Editing a nanobody against a blue copper protein domain

The target was a blue (type 1) copper domain-containing protein from Alphaproteobacteria, and the sequence used may be a single domain of it.

Target sequence: MFSEKVVYIDSGDTVFWKATDKGHNVEFVKGAVPTGVEAFKSKLNVDTEYKFSIPGIYAYWCTPHKTMGMIGFVVVGNDLSNFNDVAKKKFLGKSKKIAKTILEQINK

The binder was a nanobody of 113 residues, numbered sequentially along its chain, as was the target, rather than by an antibody scheme.

Starting nanobody: QVQLQESGGGLVQPGGSLRLSCAASGTIANIYTLGWYRQAPGKERELVASIDIDGDTLYAESVEGRFTISRDNVKNTLYLQMNSLKPEDTAMYYCRDFDTGSWGQGTQVTVSS

Co-folded model of the target and the binder:
């Protein structure tokens, strides 16, 4: 599981993901990132960093564990303009409840 | 619960190829993510490759370019094509249903001259 399910940052900030356990990576969820953001998929088992420039909500997951609740969200610049696009993303399995809860928190 | 059974392991020389199969008791089209792990003696089980229902794959760096994961919904089988095998690929190989966390029983791959 990612240690924090949602983080709020400013545009230009960098988020770091430490590979403390094996079998994990970070992948942006297609269709659940701001317009103009390129696909991102880190290699398995490596420390990963990403500098967030485009404001908005970014959903991400661990590629193989995407239905097991290993999901997270980054909110850049308090920009919720793409909320509806992110909320339309169909999360499955254990991730369905977790995503619903986090998105409700974001939209408050 | 889908039950998983691996097959296709064996003894092979370095540089050789094997294709592992993982037969499922139910349709794999209902399983979002499937994958292969391996465990060498005295080591922790490690993820080798995964594939989701849309065909999106992820590989461990140590096997990228040599191994290919695939799934066949008609035959209800997950495959791992292993090419250019090395002694360090020697391990028990397990398939996994990532939706439930279920494991197969494993199939042994031994790469030695």
């Amino acid at each position: 599981m990612f240690s924090e399910k949602v983080v709020y940052i400013d545009s230009g900030d960098t988020v770091f993901w430490k590979a403390t356990d094996k079998g994990h990576n970070v992948e942006f969820v297609k269709g659940a990132v701001p317009t103009g953001v390129e696909a991102f998929k880190s290699k398995l088992n490596v420390d990963t960093e990403y500098k967030f420039s485009i404001p908005g909500i970014y959903a991400y997951w661990c590629t193989p564990h995407k239905t097991m609740g290993m999901i997270g969200f980054v909110v850049v610049g308090n920009d919720l303009s793409n909320f509806n696009d992110v909320a339309k993303k169909k999360f499955l399995g254990k991730s369905k409840k977790i995503a619903k809860t986090i998105l409700e928190q974001i939209n408050k | 619960q889908v039950q998983l059974q691996e097959s296709g392991g064996g003894l092979v020389q370095p540089g050789g190829s094997l294709r592992l199969s993982c037969a499922a008791s139910g349709t794999i089209a209902n399983i979002y993510t499937l994958g292969w792990y391996r465990q060498a003696p005295g080591k922790e089980r490690e993820l080798v490759a995964s594939i989701d229902i849309d065909g999106d794959t992820l590989y461990a760096e140590s096997v990228e370019g040599r191994f290919t994961i695939s799934r066949d919904n008609v035959k209800n089988t997950l495959y791992l094509q292993m090419n250019s095998l090395k002694p360090e690929d020697t391990a028990m190989y397990y398939c996994r249903d990532f939706d439930t966390g279920s494991w197969g029983q494993g199939t042994q791959v031994t790469v030695s001259s």

The site lay almost entirely in the target's loops. It took in Lys22, Gly23, Asn25 and Glu27, a stretch from Lys41 to Val46, another from Thr63 to Met68, and Leu92, with Trp61 on a strand. All structures and changes in binding came from computation, not experiment. Each mutant was built from the current lead and compared with it. At first this was the starting nanobody, which the calculation could not place reliably on the target.

The first mutant combined Tyr32Ala in the binder's CDR1 with Phe98Val in its CDR3. Neither aromatic residue had known target partners, since the pose was uncertain. Predicted binding was reduced. The mutant was no easier to place, and the effects of removing the two rings could not be separated.

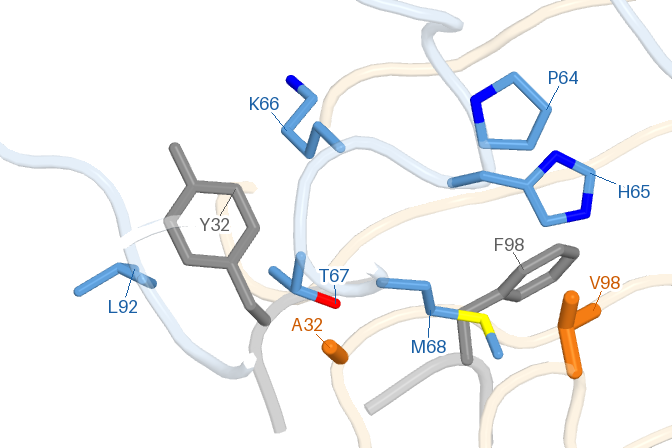
Tyr32Ala and Phe98Val are shown with target Pro64 to Met68 and Leu92, with old side chains in gray, new ones in orange and target residues in blue. Only one of the repeated predictions is pictured each time, with dashes for its possible hydrogen bonds; the text goes by what most predictions agree on, which may be fewer bonds.

Ser50Ile in CDR2 was paired with Phe98Arg, again at positions without established contacts. The modelled interaction got weaker. The edits added bulk at one position and positive charge at the other, but with no reliable pose the cause stayed unclear.

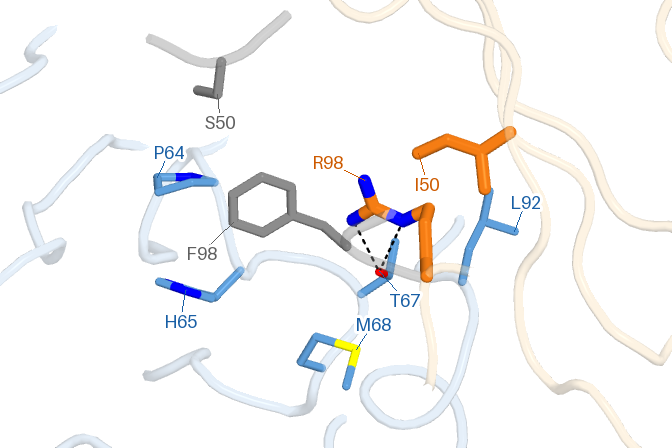
Ser50Ile and Phe98Arg are shown with target Pro64, His65, Thr67, Met68 and Leu92.

Leu58Tyr put a larger, aromatic side chain in CDR2, where the leucine had no assignable partners. The calculation disfavored it. The pose remained uncertain, so no contacts explained the result.

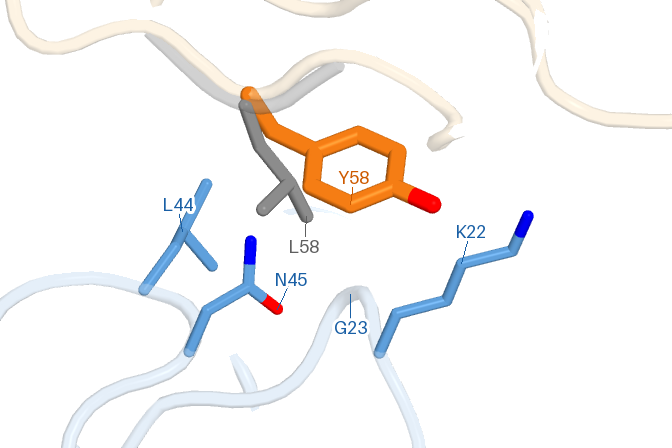
Leu58Tyr is shown with target Lys22, Gly23, Leu44 and Asn45, the old binder laid onto the new pose.

Phe98Pro replaced the still unplaced CDR3 phenylalanine with a residue that restricts the backbone. This gave a predicted loss. No dependable complex emerged to show whether the missing ring or the stiffer loop mattered.

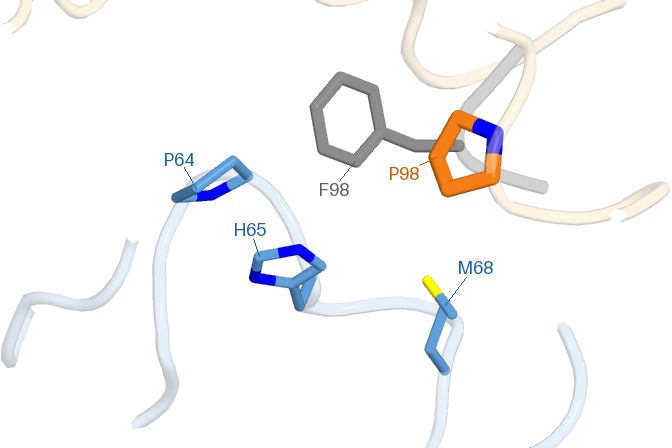
Phe98Pro is shown with target Pro64, His65 and Met68.

Phe98Leu kept that position hydrophobic while removing the ring, whose partners were still unknown. The mutant was predicted to bind worse. Its placement was also too doubtful to suggest a reason.

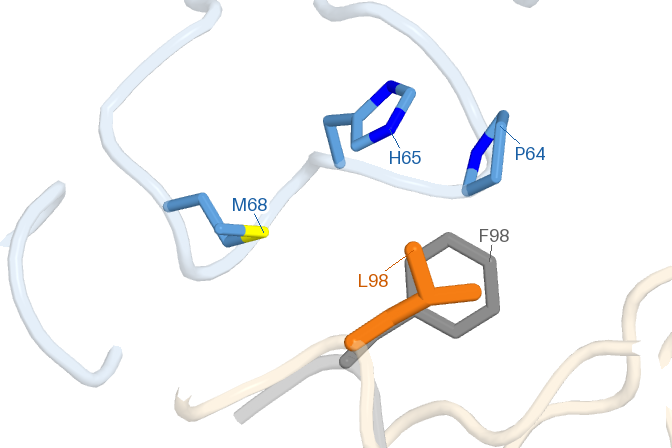
Phe98Leu is shown with target Pro64, His65 and Met68.

Leu58Glu exchanged the CDR2 leucine, with its undefined contacts, for an acid of similar size. Predicted binding was reduced. Although the site was rich in lysines, the added negative charge did not settle the binder into a pose.

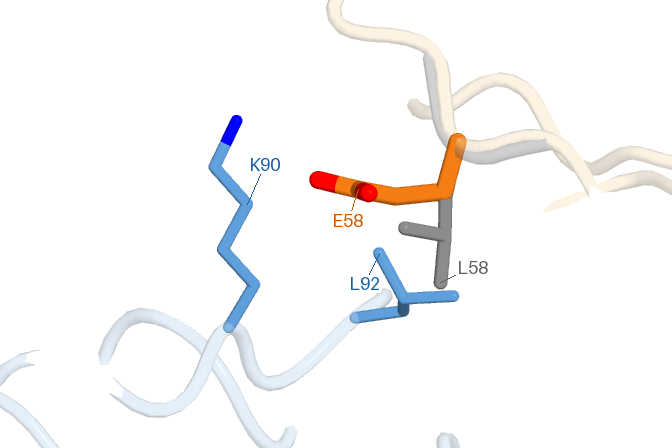
Leu58Glu is shown with target Lys90 and Leu92, the old binder laid onto the new pose.

Leu58Ser turned the same unplaced leucine into a small polar residue. The modelled interaction got stronger, and this mutant became the current lead. The complex was now well defined, with binder Ser58 resting against target Leu44 and Thr63. A short side chain probably let CDR2 approach the surface more closely than leucine, tyrosine or glutamate had allowed.

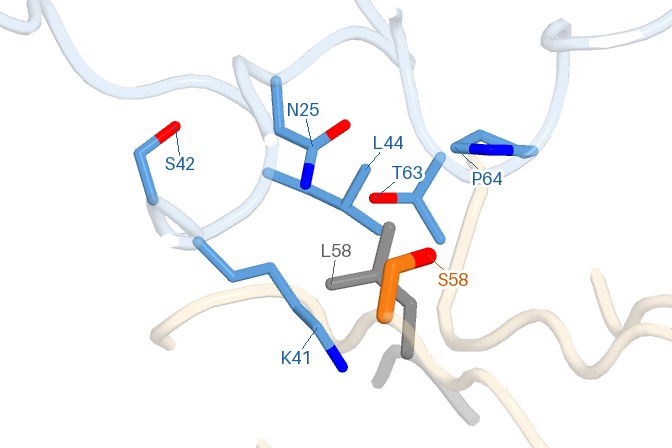
Leu58Ser is shown with target Asn25, Lys41, Ser42, Leu44, Thr63 and Pro64.

Ser58Asn and Tyr59Phe were then made together in CDR2. Ser58 had touched target Leu44 and Thr63, while the backbone of Tyr59 had hydrogen bonded to the backbone of Leu44. A large predicted loss followed, and the pose became unreliable. Asparagine may have crowded position 58, although the loss of the tyrosine hydroxyl could also have contributed.

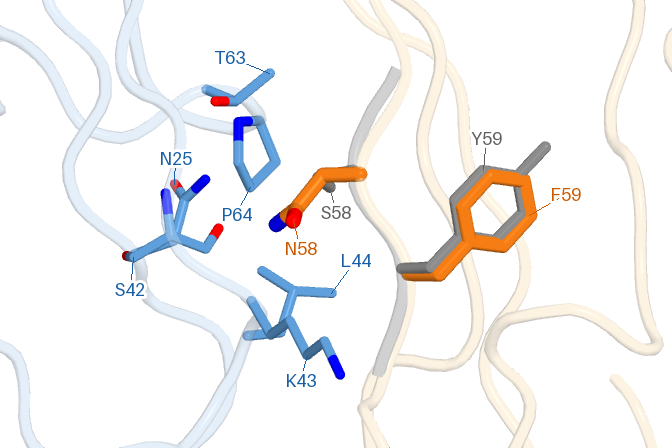
Ser58Asn and Tyr59Phe are shown with target Asn25, Ser42 to Leu44, Thr63 and Pro64, the mutant laid onto the earlier design's pose.

Tyr59Ile changed only the residue whose backbone paired with target Leu44. Predicted binding was greatly improved, and the edit joined Ser58 in the current lead. Ile59 kept the backbone hydrogen bond and also lay against target Lys43. Isoleucine favors an extended backbone and can cover the hydrocarbon part of a lysine, and either property may have helped. The predicted gain came even though binder Ser50 lost its packing on target Pro64 and binder Glu64 lost its salt bridge to Lys43.

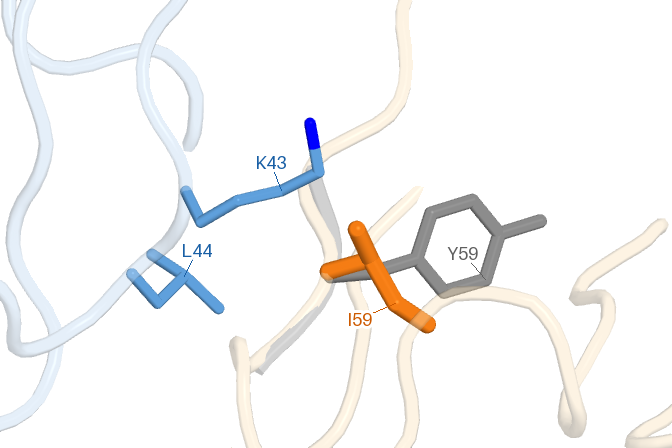
Tyr59Ile is shown with target Lys43 and Leu44.

The next mutant joined Ile53Gly in CDR2 with Phe98Leu. Ile53 had made no persistent target contact, whereas Phe98 had lain against target Pro64, His65 and Met68. The calculation favored the pair, and both edits entered the current lead. Gly53 likewise made no lasting contact, and Leu98 retained only Pro64. Binder Ala60 gained a contact with target Leu44, while binder Tyr32 and Glu61 lost theirs with Lys66 and Lys43, respectively. The binder may have shifted slightly, but neither edit could be credited separately. Phe98Leu alone had been disfavored earlier, though in a background without a settled pose.

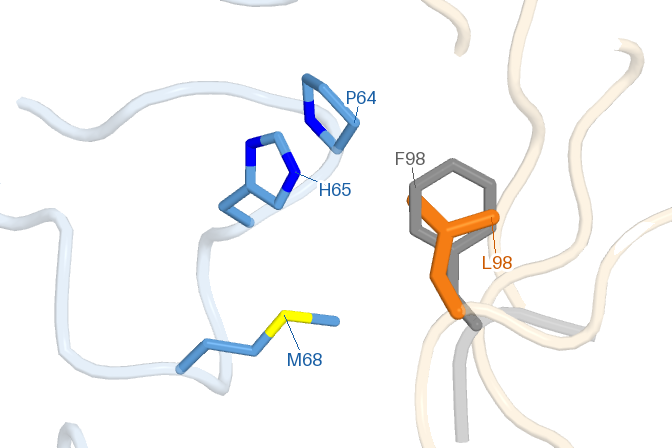
Phe98Leu is shown with target Pro64, His65 and Met68.

Tyr32Glu was combined with Ser58Leu, which restored the starting residue there. Binder Tyr32 had touched target Thr67 and Leu92, and Ser58 had touched Leu44 and Thr63. This mutant was predicted to bind much worse and could no longer be positioned with confidence. Renewed crowding at 58 would fit the earlier mutants, but replacing a packed ring with an acid might have been costly too.

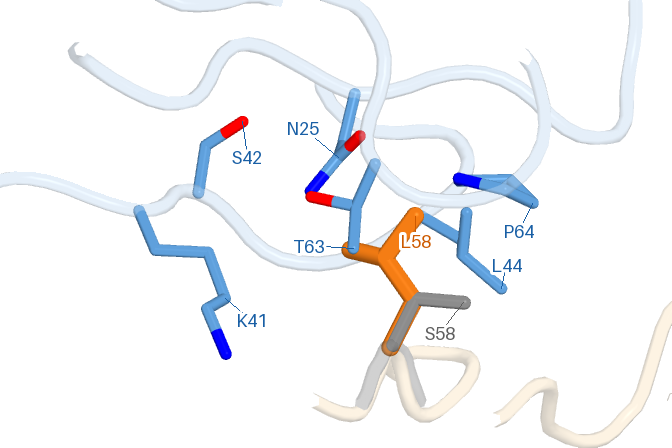
Ser58Leu is shown with target Asn25, Lys41, Ser42, Leu44, Thr63 and Pro64, the mutant laid onto the earlier design's pose.

Tyr32Leu put an aliphatic side chain in place of the ring that met target Thr67 and Leu92. The modelled interaction got much weaker. Leu32 only grazed Thr67 and no longer met Leu92, suggesting that hydrophobicity was not enough without tyrosine's reach and broad face.

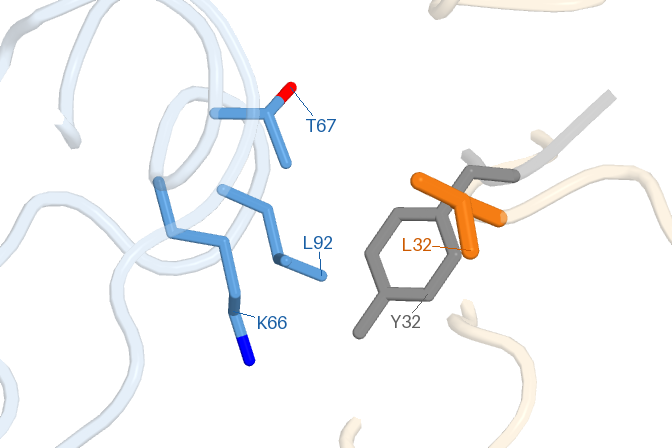
Tyr32Leu is shown with target Lys66, Thr67 and Leu92.

Leu98Val shortened the CDR3 side chain that rested on target Pro64. Predicted binding was essentially unchanged, and the current lead kept leucine. Val98 made only glancing contact with Pro64, His65 and Met68, so close packing here seemed to matter little in this background.

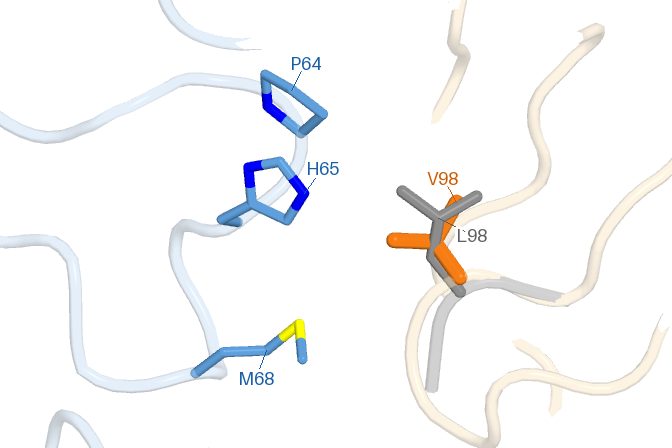
Leu98Val is shown with target Pro64, His65 and Met68.

Ser50Trp placed the largest side chain where the binder's serine had just brushed target Pro64. It was strongly disfavored by the calculation, and the defined pose disappeared. The light contact of serine probably did not mean there was room for an indole ring.

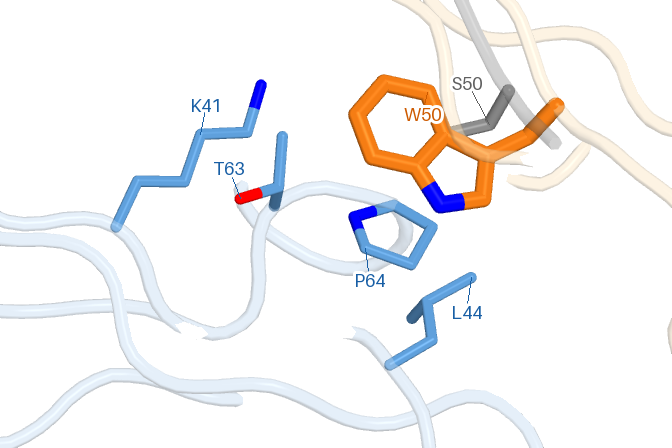
Ser50Trp is shown with target Lys41, Leu44, Thr63 and Pro64.

Asp52Gly and Asp56Thr removed two acids from CDR2. Asp52 had formed a salt bridge with target Lys66, and Asp56 had bridged to Lys41 and Lys66 while sitting near the like charge of Glu27. The result was a large predicted loss, with no trustworthy placement. Pairing with the lysines probably outweighed any repulsion from Glu27, although the share of each aspartate was unknown.

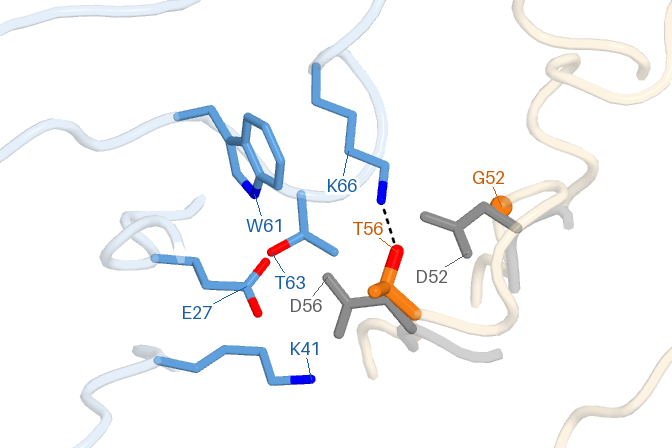
Asp52Gly and Asp56Thr are shown with target Glu27, Lys41, Trp61, Thr63 and Lys66.

Tyr32Lys offered a long, flexible, positive side chain instead of the ring lying on target Thr67 and Leu92. Predicted binding was sharply reduced. Lys32 kept only a faint contact with Leu92. As with leucine, lost aromatic packing was a likely cause, and a positive charge near target Lys66 may have added to it.

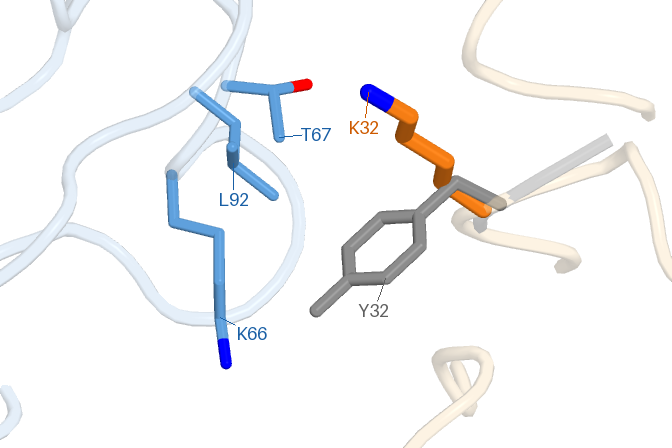
Tyr32Lys is shown with target Lys66, Thr67 and Leu92.

Asp99Lys reversed the charge of the CDR3 residue that hydrogen bonded to target Thr67. The modelled interaction became far weaker. Lys99 found no stable partner, binder Tyr32 came away from Thr67 and Leu92, and binder Ala60 left Leu44. Lysine cannot accept a side-chain hydrogen bond as aspartate can, and the wider losses suggested that Asp99 had helped seat the whole binder.

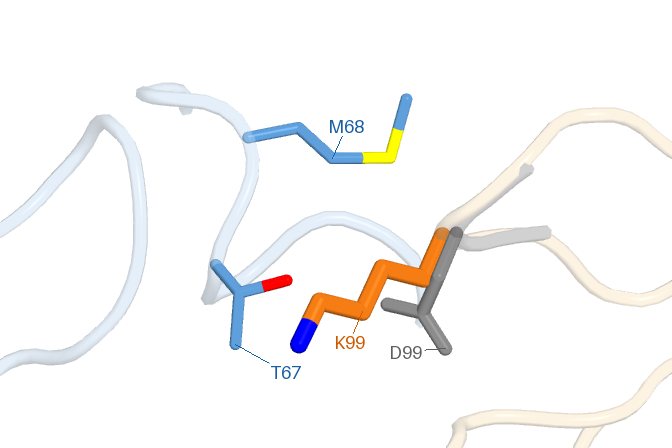
Asp99Lys is shown with target Thr67 and Met68.

Thr33Arg introduced a long, charged side chain in CDR1, where threonine had sat against target Pro64. The mutant was predicted to bind far worse, and its position on the target became uncertain. Arginine was probably too large for that spot, and its charge may have been unsuited to the lysine-rich surface.

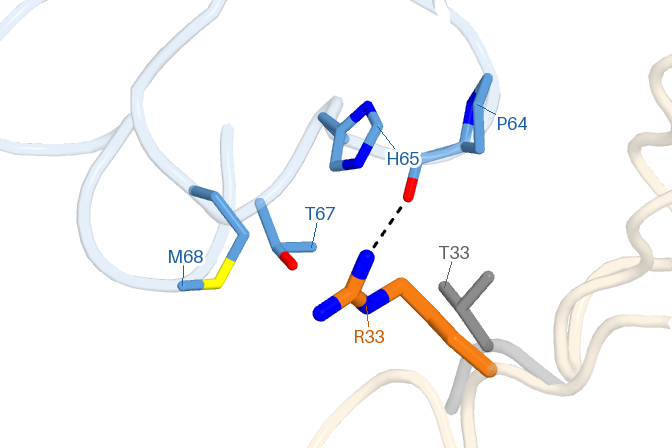
Thr33Arg is shown with target Pro64, His65, Thr67 and Met68.

The best design overall carried Ile53Gly, Leu58Ser, Tyr59Ile and Phe98Leu. It had a confidently modelled interface and was predicted to bind far better than the starting nanobody.

Final nanobody: QVQLQESGGGLVQPGGSLRLSCAASGTIANIYTLGWYRQAPGKERELVASIDGDGDTSIAESVEGRFTISRDNVKNTLYLQMNSLKPEDTAMYYCRDLDTGSWGQGTQVTVSS

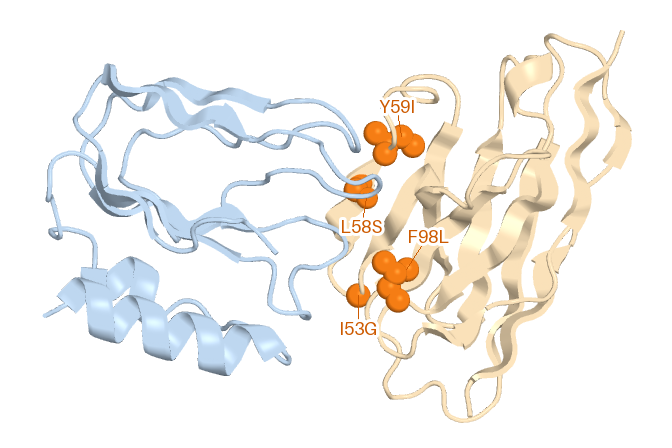
The whole final complex is shown with the target in pale blue, the binder in pale orange and the side chains that differ from the start as orange spheres.

For this target, the predictions favored a CDR2 lying close along the Lys41 to Leu44 stretch. That meant a small serine at binder position 58, against target Leu44 and Thr63, and isoleucine at 59, covering Lys43 while its backbone bonded to Leu44. They also favored keeping the acids at binder positions 52 and 56 opposite target Lys41 and Lys66, tyrosine at 32 across Thr67 and Leu92, and aspartate at 99 to hydrogen bond with Thr67. The binder's framework added modelled packing, notably Leu47 on target Gly23, Leu44 and Pro64, though it was never varied.

Around target Pro64, the predictions favored compact residues at binder positions 33 and 50, while leucine and valine served about equally at 98. They disfavored bulk at 50 or 58, loss of the ring at 32, removal of both CDR2 acids, and positive side chains at 32, 33 or 99, which faced a surface already rich in lysine.